The binder, a nanobody, covers a largely helical surface of the bacterial CRISPR-associated endoribonuclease Cas2, where aromatic and small hydrophobic side chains lie among serines, an arginine and an aspartate.

Target sequence: MSMTVVVTRNVSARVRGFLASAMLEVAPGVYTAPRISPAVRERVWAVLSDWFPNEDEASIVMVYQQRDLAGGQAVLTLGSPPIDFVEVDGLVLARRNPSCTER

Starting binder: QGQLVESGGGLVQPGGSLRLSCADAGSQSPIDLMGWYRQAPGKERELVARITRQGPTSYADFVKGRFTISRDNAKSTLYLQMNSLKPEDTAMYYCAKERWTGGTNWDPYWGQGTRVTVSA

Predicted starting complex, target first:
């Protein structure tokens, strides 16, 4: 179990209602779940991904702990460029990629 | 009546292919999820692939591009195309319909499963 955060911009009332039912809104458009299972988190993201094409000028970002990744976290995005973390000379940096193919 | 029936399993050599089918017996709400899970002996059931009502798919990391989930809406049938099979893919494969019941709750409804065995 680990912290998951979802940050939204310009999402519909349906998306906000769904997120508020599953997570705690700690600020406008910012939802947290301190103890959500990976299985539930994946279902939440599946729903958001399914609904997102119907949203207008919206963005959604989900962040959760993933100890196997550089920076110790995974970042999923809708409506904005993907972000990954890379290690350069012992430093972990964030990089925004324009729709690069994943392996 | 809404029953999930898997078929298409069998014995195959490493590197081979199988196509699993699941008869999907009904309509779903827009928030319901469909997918394939697997369970090897002595292990927990794990997600293999998920497809949403409007088409977005997702895959477990171990799939690595080898499997493809798809749906034929005219036949109400869910498929899993499995290529480049490995011995580690040996498991019982289950079709699942996951109905949202509020909050963080999705109630799974499972088929009986179809066995896949990958061995030389």
């Amino acid at each position: 179990m680990s912290m998951t955060v979802v940050v939204t911009r310009n999402v519909s009332a349906r998306v906000r209602g769904f997120l508020a039912s599953a997570m705690l809104e700690v600020a406008p458009g910012v939802y947290t779940a301190p103890r959500i299972s990976p299985a539930v988190r994946e279902r939440v993201w599946a729903v958001l991904s399914d609904w997102f094409p119907n949203e207008d000028e919206a963005s959604i970002v989900m962040v959760y702990q993933q100890r196997d990744l550089a920076g110790g976290q995974a970042v999923l995005t809708l409506g904005s460029p993907p972000i990954d973390f890379v290690e350069v000379d012992g430093l972990v940096l964030a990089r925004r990629n324009p729709s690069c193919t994943e392996r | 009546q809404g029953q999930l029936v898997e078929s298409g399993g069998g014995l195959v050599q490493p590197g081979g292919s199988l196509r699993l089918s699941c008869a999907d017996a009904g309509s779903q709400s827009p928030i319901d999820l469909m997918g394939w899970y697997r369970q090897a002996p002595g292990k927990e059931r794990e997600l293999v692939a998920r497809i949403t009502r409007q088409g977005p798919t997702s895959y477990a990391d171990f799939v690595k591009g080898r499997f493809t989930i798809s749906r034929d809406n005219a036949k109400s049938t869910l498929y899993l195309q499995m290529n480049s099979l490995k011995p580690e893919d040996t498991a019982m494969y289950y079709c699942a319909k996951e109905r949202w019941t509020g909050g963080t709750n999705w109630d799974p409804y499972w088929g009986q499963g179809t066995r896949v065995t990958v061995s030389a």

Numbering runs sequentially along each chain, not by an antibody scheme. Each mutant is built on the running best, initially the starting binder, and compared with it. Every structure, gain, loss and tie here is a computational estimate, not a measurement.

Q: How does G103R+W106P alter recognition of the target?

A: Predicted recognition worsens greatly. In the binder's CDR3, Trp106 rests on target Phe18, Arg43 and Val44, while Gly103 grazes target Ser21 and Ala22. The mutant cannot be placed reliably, perhaps through lost aromatic packing, a crowding arginine, or both.

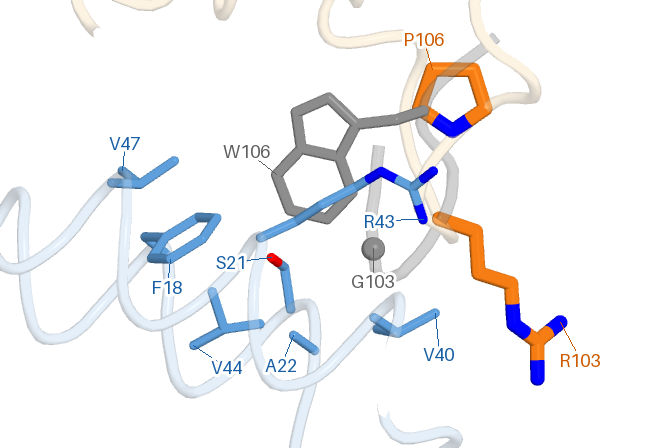
G103R+W106P is laid onto the earlier pose, with old side chains gray, new ones orange and target residues, including Phe18, Ser21 and Arg43, blue. In every panel, a dashed line is a polar contact in that particular model; some don't hold up in repeat predictions, and the text doesn't count them.

Q: Would swapping the running best for R53Y+G103R improve our hit?

A: No, a large setback is predicted. Binder Arg53, in CDR2, only brushes target Asp50, yet the mutant has no dependable pose. Suspicion falls on G103R, shared with the previous mutant, though it is not tested alone.

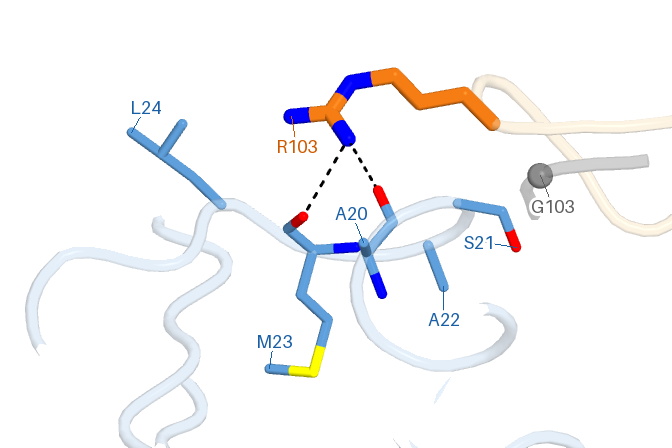
G103R is shown beside target Ser21, Ala22 and Met23.

Q: Does P56L+P108T raise binding?

A: It does in the prediction, and this becomes the running best. In CDR2, Leu56 lies against target Ser49 as proline did. In CDR3, Thr108 just reaches target Arg43, whereas proline had no lasting contact. Binder Glu98, Trp100 and Trp106 gain packing on target Arg43, Ser21 and Val40 respectively, while binder Thr104 and Trp106 loosen from target Ala22 and Phe18. CDR3 may be resettling, but neither change can take sole credit.

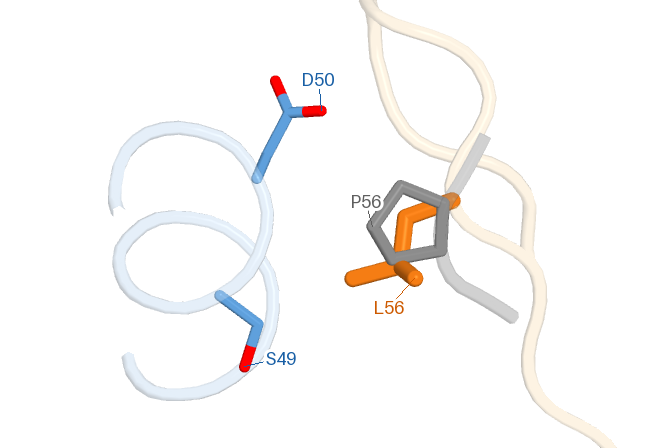
P56L is shown with target Ser49 and Asp50.

Q: Is T104W+W106S bad news for binding?

A: Yes, predicted binding suffers badly, and no credible complex forms. Binder Trp106 covers target Val40, Arg43 and Val47, which serine is probably too small to do. A tryptophan at binder 104, where threonine skims target Ala22 and Val40, apparently cannot compensate.

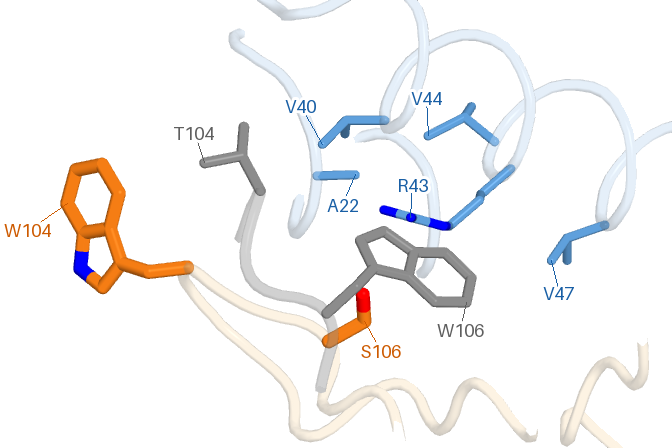
T104W+W106S is overlaid on the earlier pose near target Ala22, Val40 and Arg43.

Q: How does R50Y+L56Y alter recognition?

A: Modelled recognition worsens sharply. In CDR2, Arg50 sits near the like-charged target Arg43, and Tyr50 removes that pairing while keeping a faint touch. Binder Tyr56 adds target Ala46 to the Ser49 contact. These contacts look helpful and do not explain the loss.

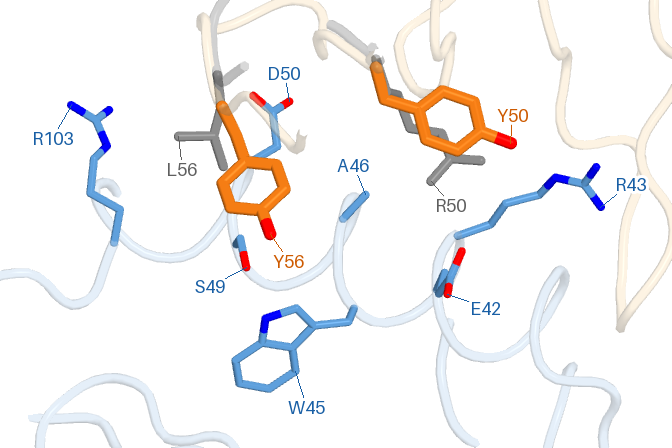
R50Y+L56Y is shown with target Arg43, Ala46 and Ser49.

Q: Would moving to G103Y+W106Y improve our hit?

A: No, it is a major computed setback, with no trustworthy pose. In the running best, binder Gly103 makes a backbone-to-backbone hydrogen bond with target Ser21. A tyrosine may obstruct that close approach, and the one at binder 106 may cover target Val40, Arg43 and Val47 less well than tryptophan.

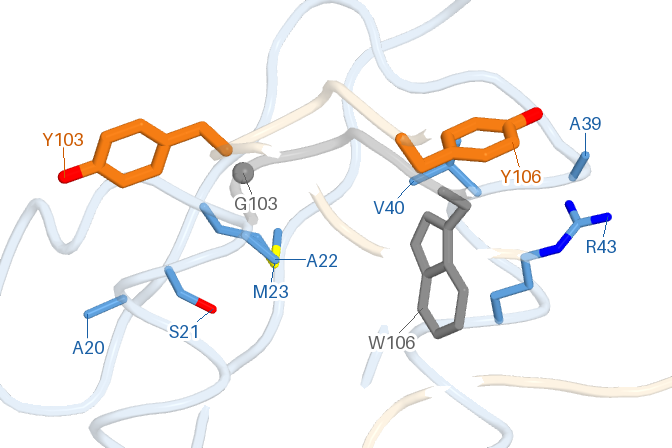
G103Y+W106Y is shown among target Ser21, Val40 and Arg43.

Q: Does Q28S+P30G raise binding?

A: It does, by prediction, and both changes join the running best. In CDR1, Gln28 has no lasting contact and Pro30 only grazes target Trp51. Neither replacement holds a contact, so the interface offers no explanation, though a more flexible loop might help seat binder Ile31.

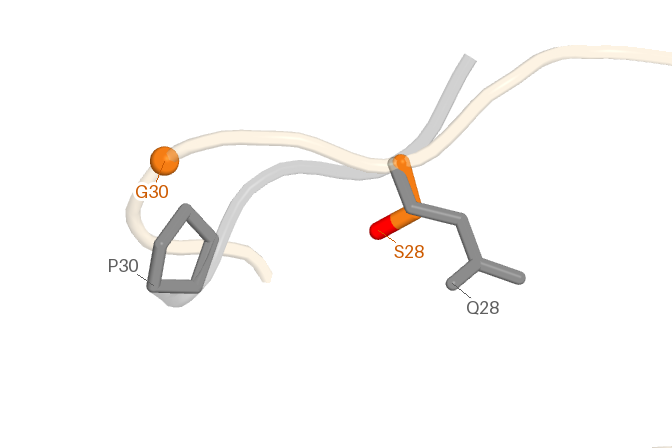
Q28S+P30G is shown with no target residue near enough to draw.

Q: Is T52K+G103D bad news for binding?

A: Yes, expected binding suffers severely, and the pose becomes uncertain. In CDR2, Thr52 fits against target Ala46 and Asp50 and hydrogen-bonds to the latter. Lysine complements that charge but may be too long, while aspartate at binder 103 may upset the bond to target Ser21.

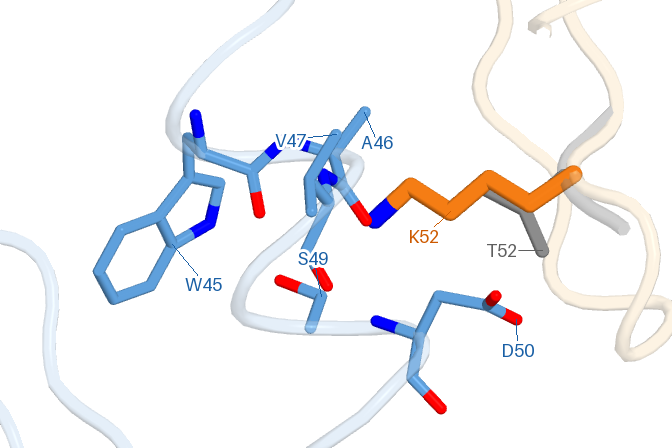
T52K is laid onto the earlier pose beside target Ala46 and Asp50.

Q: How does Q54N+G103I alter recognition?

A: Predicted recognition worsens. In CDR2, the new asparagine still packs and hydrogen-bonds with target Asp50, but lacks glutamine's side-chain bond to that residue's backbone. Binder Ile103 loses the backbone bond to target Ser21, although binder Trp100 gains a hydrogen bond there. Either loss could matter.

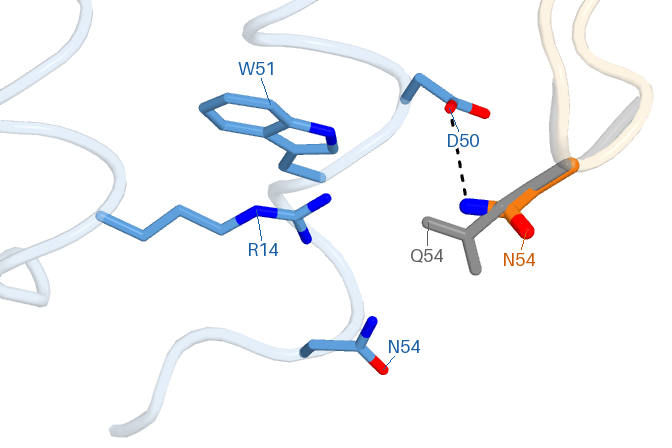
Q54N is shown with target Asp50, Trp51 and Asn54.

Q: Would swapping in R50P+L56V improve our hit?

A: No, the prediction is a large setback. The binder's positions beside target Arg43 and Ser49 give way to an unresolved pose. Valine is a mild replacement for leucine, whereas proline removes a backbone hydrogen-bond donor and may distort the strand leading into the CDR2 loop.

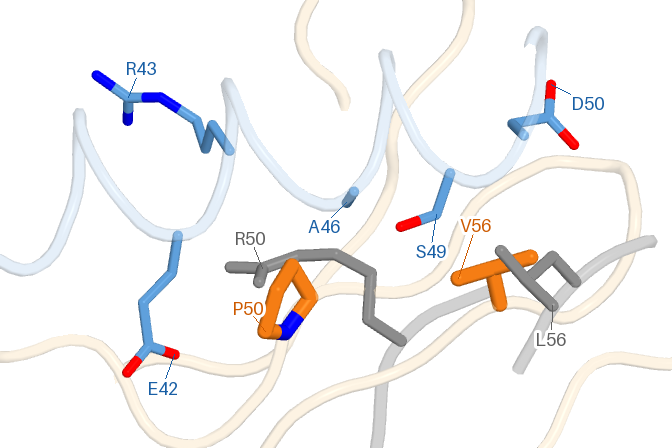
R50P+L56V is shown near target Arg43, Ala46 and Ser49.

Q: Does L33D+G103K raise binding?

A: It doesn't; it greatly lowers predicted binding and leaves no reliable placement. In CDR1, Leu33 nestles against target Arg43 and Ala46. Aspartate could pair with the arginine, but burying its charge may cost more than it returns. Lysine also replaces the glycine bonded to target Ser21.

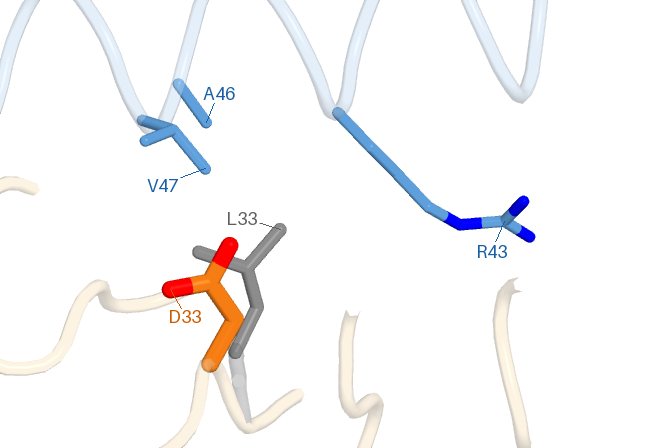
L33D is overlaid on the earlier pose with target Arg43, Ala46 and Val47.

Q: Is I31F+T108E bad news for binding?

A: Yes, modelled binding suffers. Binder Glu108 turns a light touch on target Arg43 into packing and a salt bridge. However, CDR1's Ile31 fits against target Phe18, Val47 and Trp51, and phenylalanine keeps none of these contacts. Losing that hydrophobic patch plausibly outweighs the new charge pair.

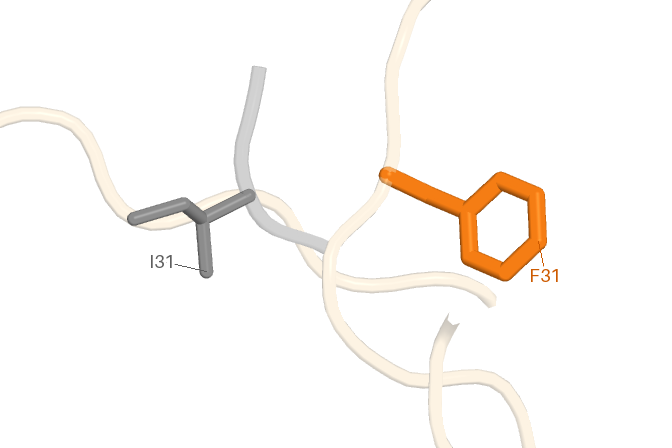
I31F is shown with the old binder laid onto the new pose and no target residue close enough to draw.

Q: How does T52I+G103E alter recognition?

A: Computed recognition worsens greatly, with no convincing pose. Isoleucine is branched like binder Thr52 but lacks the hydroxyl to bond with target Asp50. Glutamate adds bulk and charge where binder Gly103 meets target Ser21, so either change could be responsible.

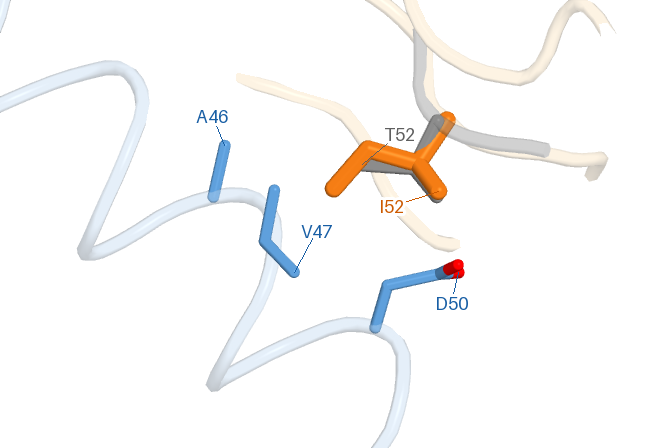
T52I is laid onto the earlier pose near target Ala46, Val47 and Asp50.

Q: Would switching to R53N+L56P improve our hit?

A: No, it is predicted to be a lateral move, so the running best stays. Binder Asn53 gains a backbone hydrogen bond to target Asp50, which arginine only brushed, and binder Pro56 still meets target Ser49. Packing in CDR3 is gained at target Ala22 and lost at Val40, so small effects may cancel.

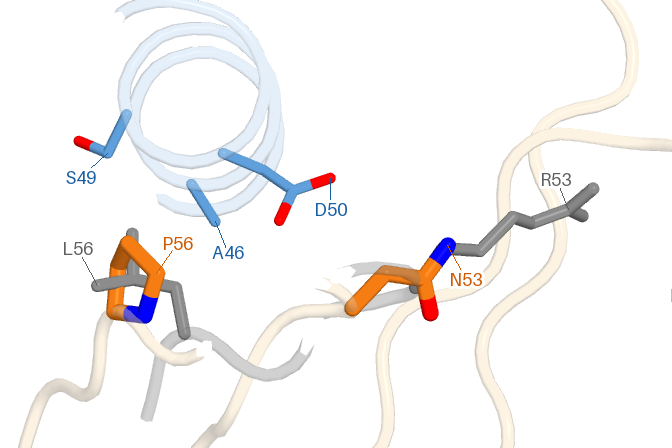
R53N+L56P is shown with target Ala46, Ser49 and Asp50.

Q: Does L33I+W100R raise binding?

A: It doesn't; predicted binding is about flat, and neither change is kept. CDR3's Trp100 lies on target Phe18, Ser21 and Ala22, whereas arginine only skims target Val47 and Trp51. The binder shifts: its Ile33 adds target Glu42, and its Ile31 trades target Phe18 and Trp51 for Ala46 and Asp50. The new contacts seem to offset those lost.

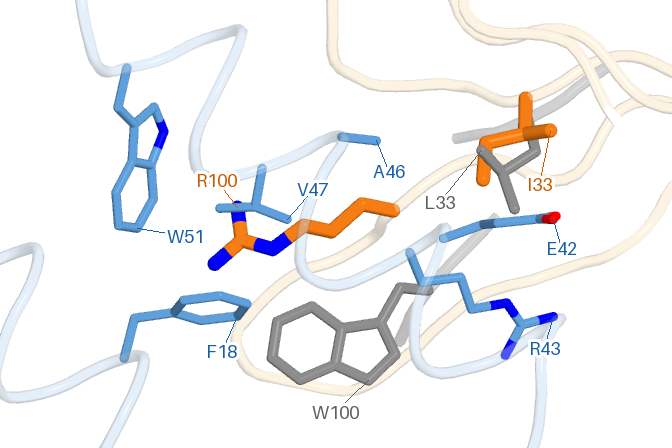
L33I+W100R is shown near target Phe18, Glu42 and Trp51, with the old binder laid onto the new pose.

Q: Is R50G+L56I bad news for binding?

A: Yes, computed binding suffers heavily, and no clear pose emerges. Isoleucine is a conservative change beside target Ser49, which points toward R50G. Binder Arg50 may support the local structure despite the like charge of target Arg43.

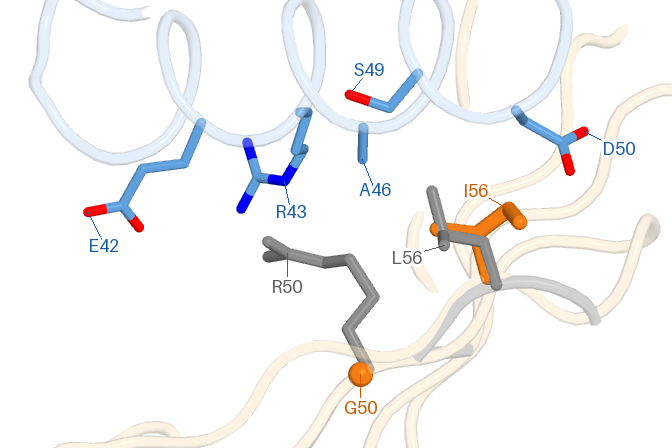
R50G+L56I is overlaid on the earlier pose beside target Arg43 and Ser49.

Q: How does T52E+L56H alter recognition?

A: Predicted recognition worsens steeply, leaving the placement in doubt. Glutamate replaces binder Thr52's hydrogen-bond donor with a charge that probably repels target Asp50. Histidine may also suit the contact with target Ser49 less well than leucine.

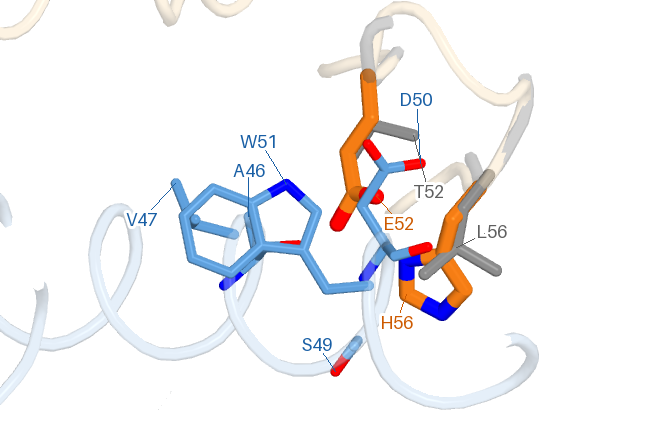
T52E+L56H is laid onto the earlier pose with target Ala46, Ser49 and Asp50.

Q: Would swapping the running best for D32T+L56V improve our hit?

A: Yes, an improvement is predicted, and both changes are carried forward. Binder Val56 keeps the contact with target Ser49, while CDR1 position 32 has no stable contact before or after. The benefit may be indirect, since binder Leu33 gains packing on target Val47 and binder Thr104 on target Ala22. Valine's acceptance here also suggests that proline was the trouble in R50P+L56V.

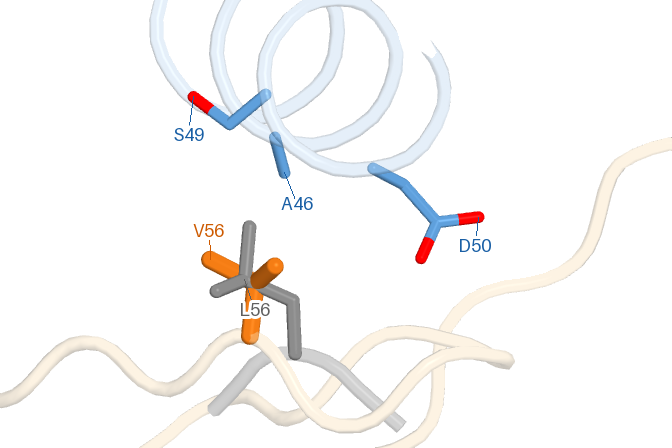
L56V is shown with target Ala46, Ser49 and Asp50.

Q: Does I31P+Q54R raise binding?

A: It doesn't; it lowers expected binding. Binder Pro31 keeps target Val47 and Trp51 but loses Phe18. Binder Arg54 gains a hydrogen bond to target Asn54 while giving up one to the backbone of target Asp50. Binder Leu33 and Trp100 also lose packing, suggesting a looser fit overall.

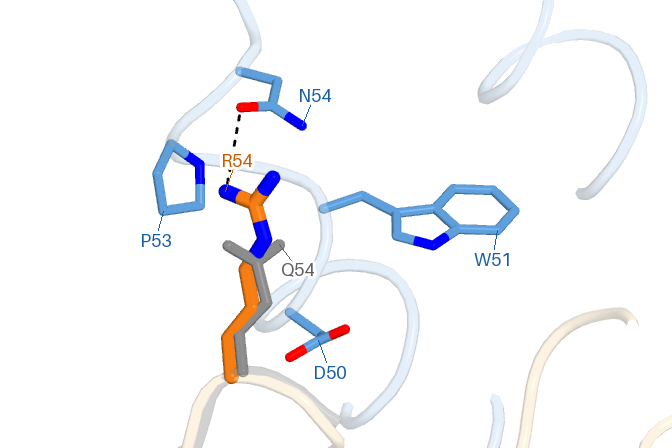
Q54R is shown with target Asp50, Trp51 and Asn54.

The best design overall carries Q28S+P30G+D32T+P56V+P108T and is predicted to bind far better than the start, with a confidently modelled interface.

Its sequence: QGQLVESGGGLVQPGGSLRLSCADAGSSSGITLMGWYRQAPGKERELVARITRQGVTSYADFVKGRFTISRDNAKSTLYLQMNSLKPEDTAMYYCAKERWTGGTNWDTYWGQGTRVTVSA

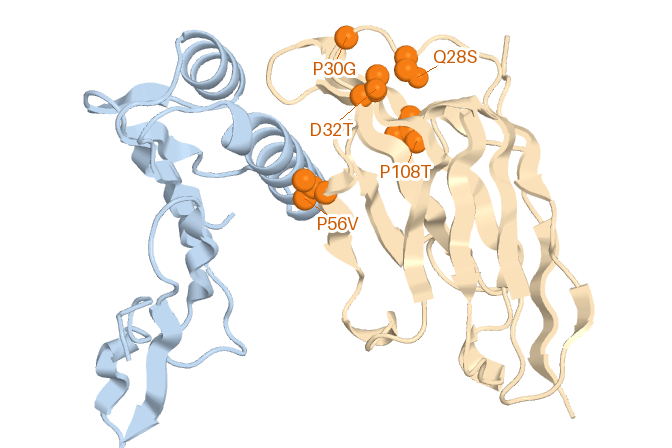
The whole final complex shows the target in pale blue and the binder in pale orange, with side chains that differ from the start as orange spheres.

The predictions favor a hydrophobic core: aliphatic binder Ile31 on target Phe18, Val47 and Trp51, binder Leu33 on target Arg43, Ala46 and Val47, and the large ring of binder Trp106 on target Val40, Arg43 and Val47. Around it, they favor hydrogen bonds from binder Thr52 and Gln54 to target Asp50, and from the backbone of binder Gly103 to target Ser21. Binder Glu98 forms a salt bridge with target Arg43 but is never varied, while binder Trp100 appears replaceable if the pose shifts.

The predicted gains come at the edges, with small residues at binder 28, 30, 32 and 108 and a modest aliphatic one at 56. Because changes come in pairs, single-position lessons remain inferences. With that caution, the predictions favor keeping binder Arg50 and avoiding any side chain at binder 103, smaller residues at 106, charged or purely hydrophobic ones at 52, an acid at 33, and phenylalanine or proline at 31.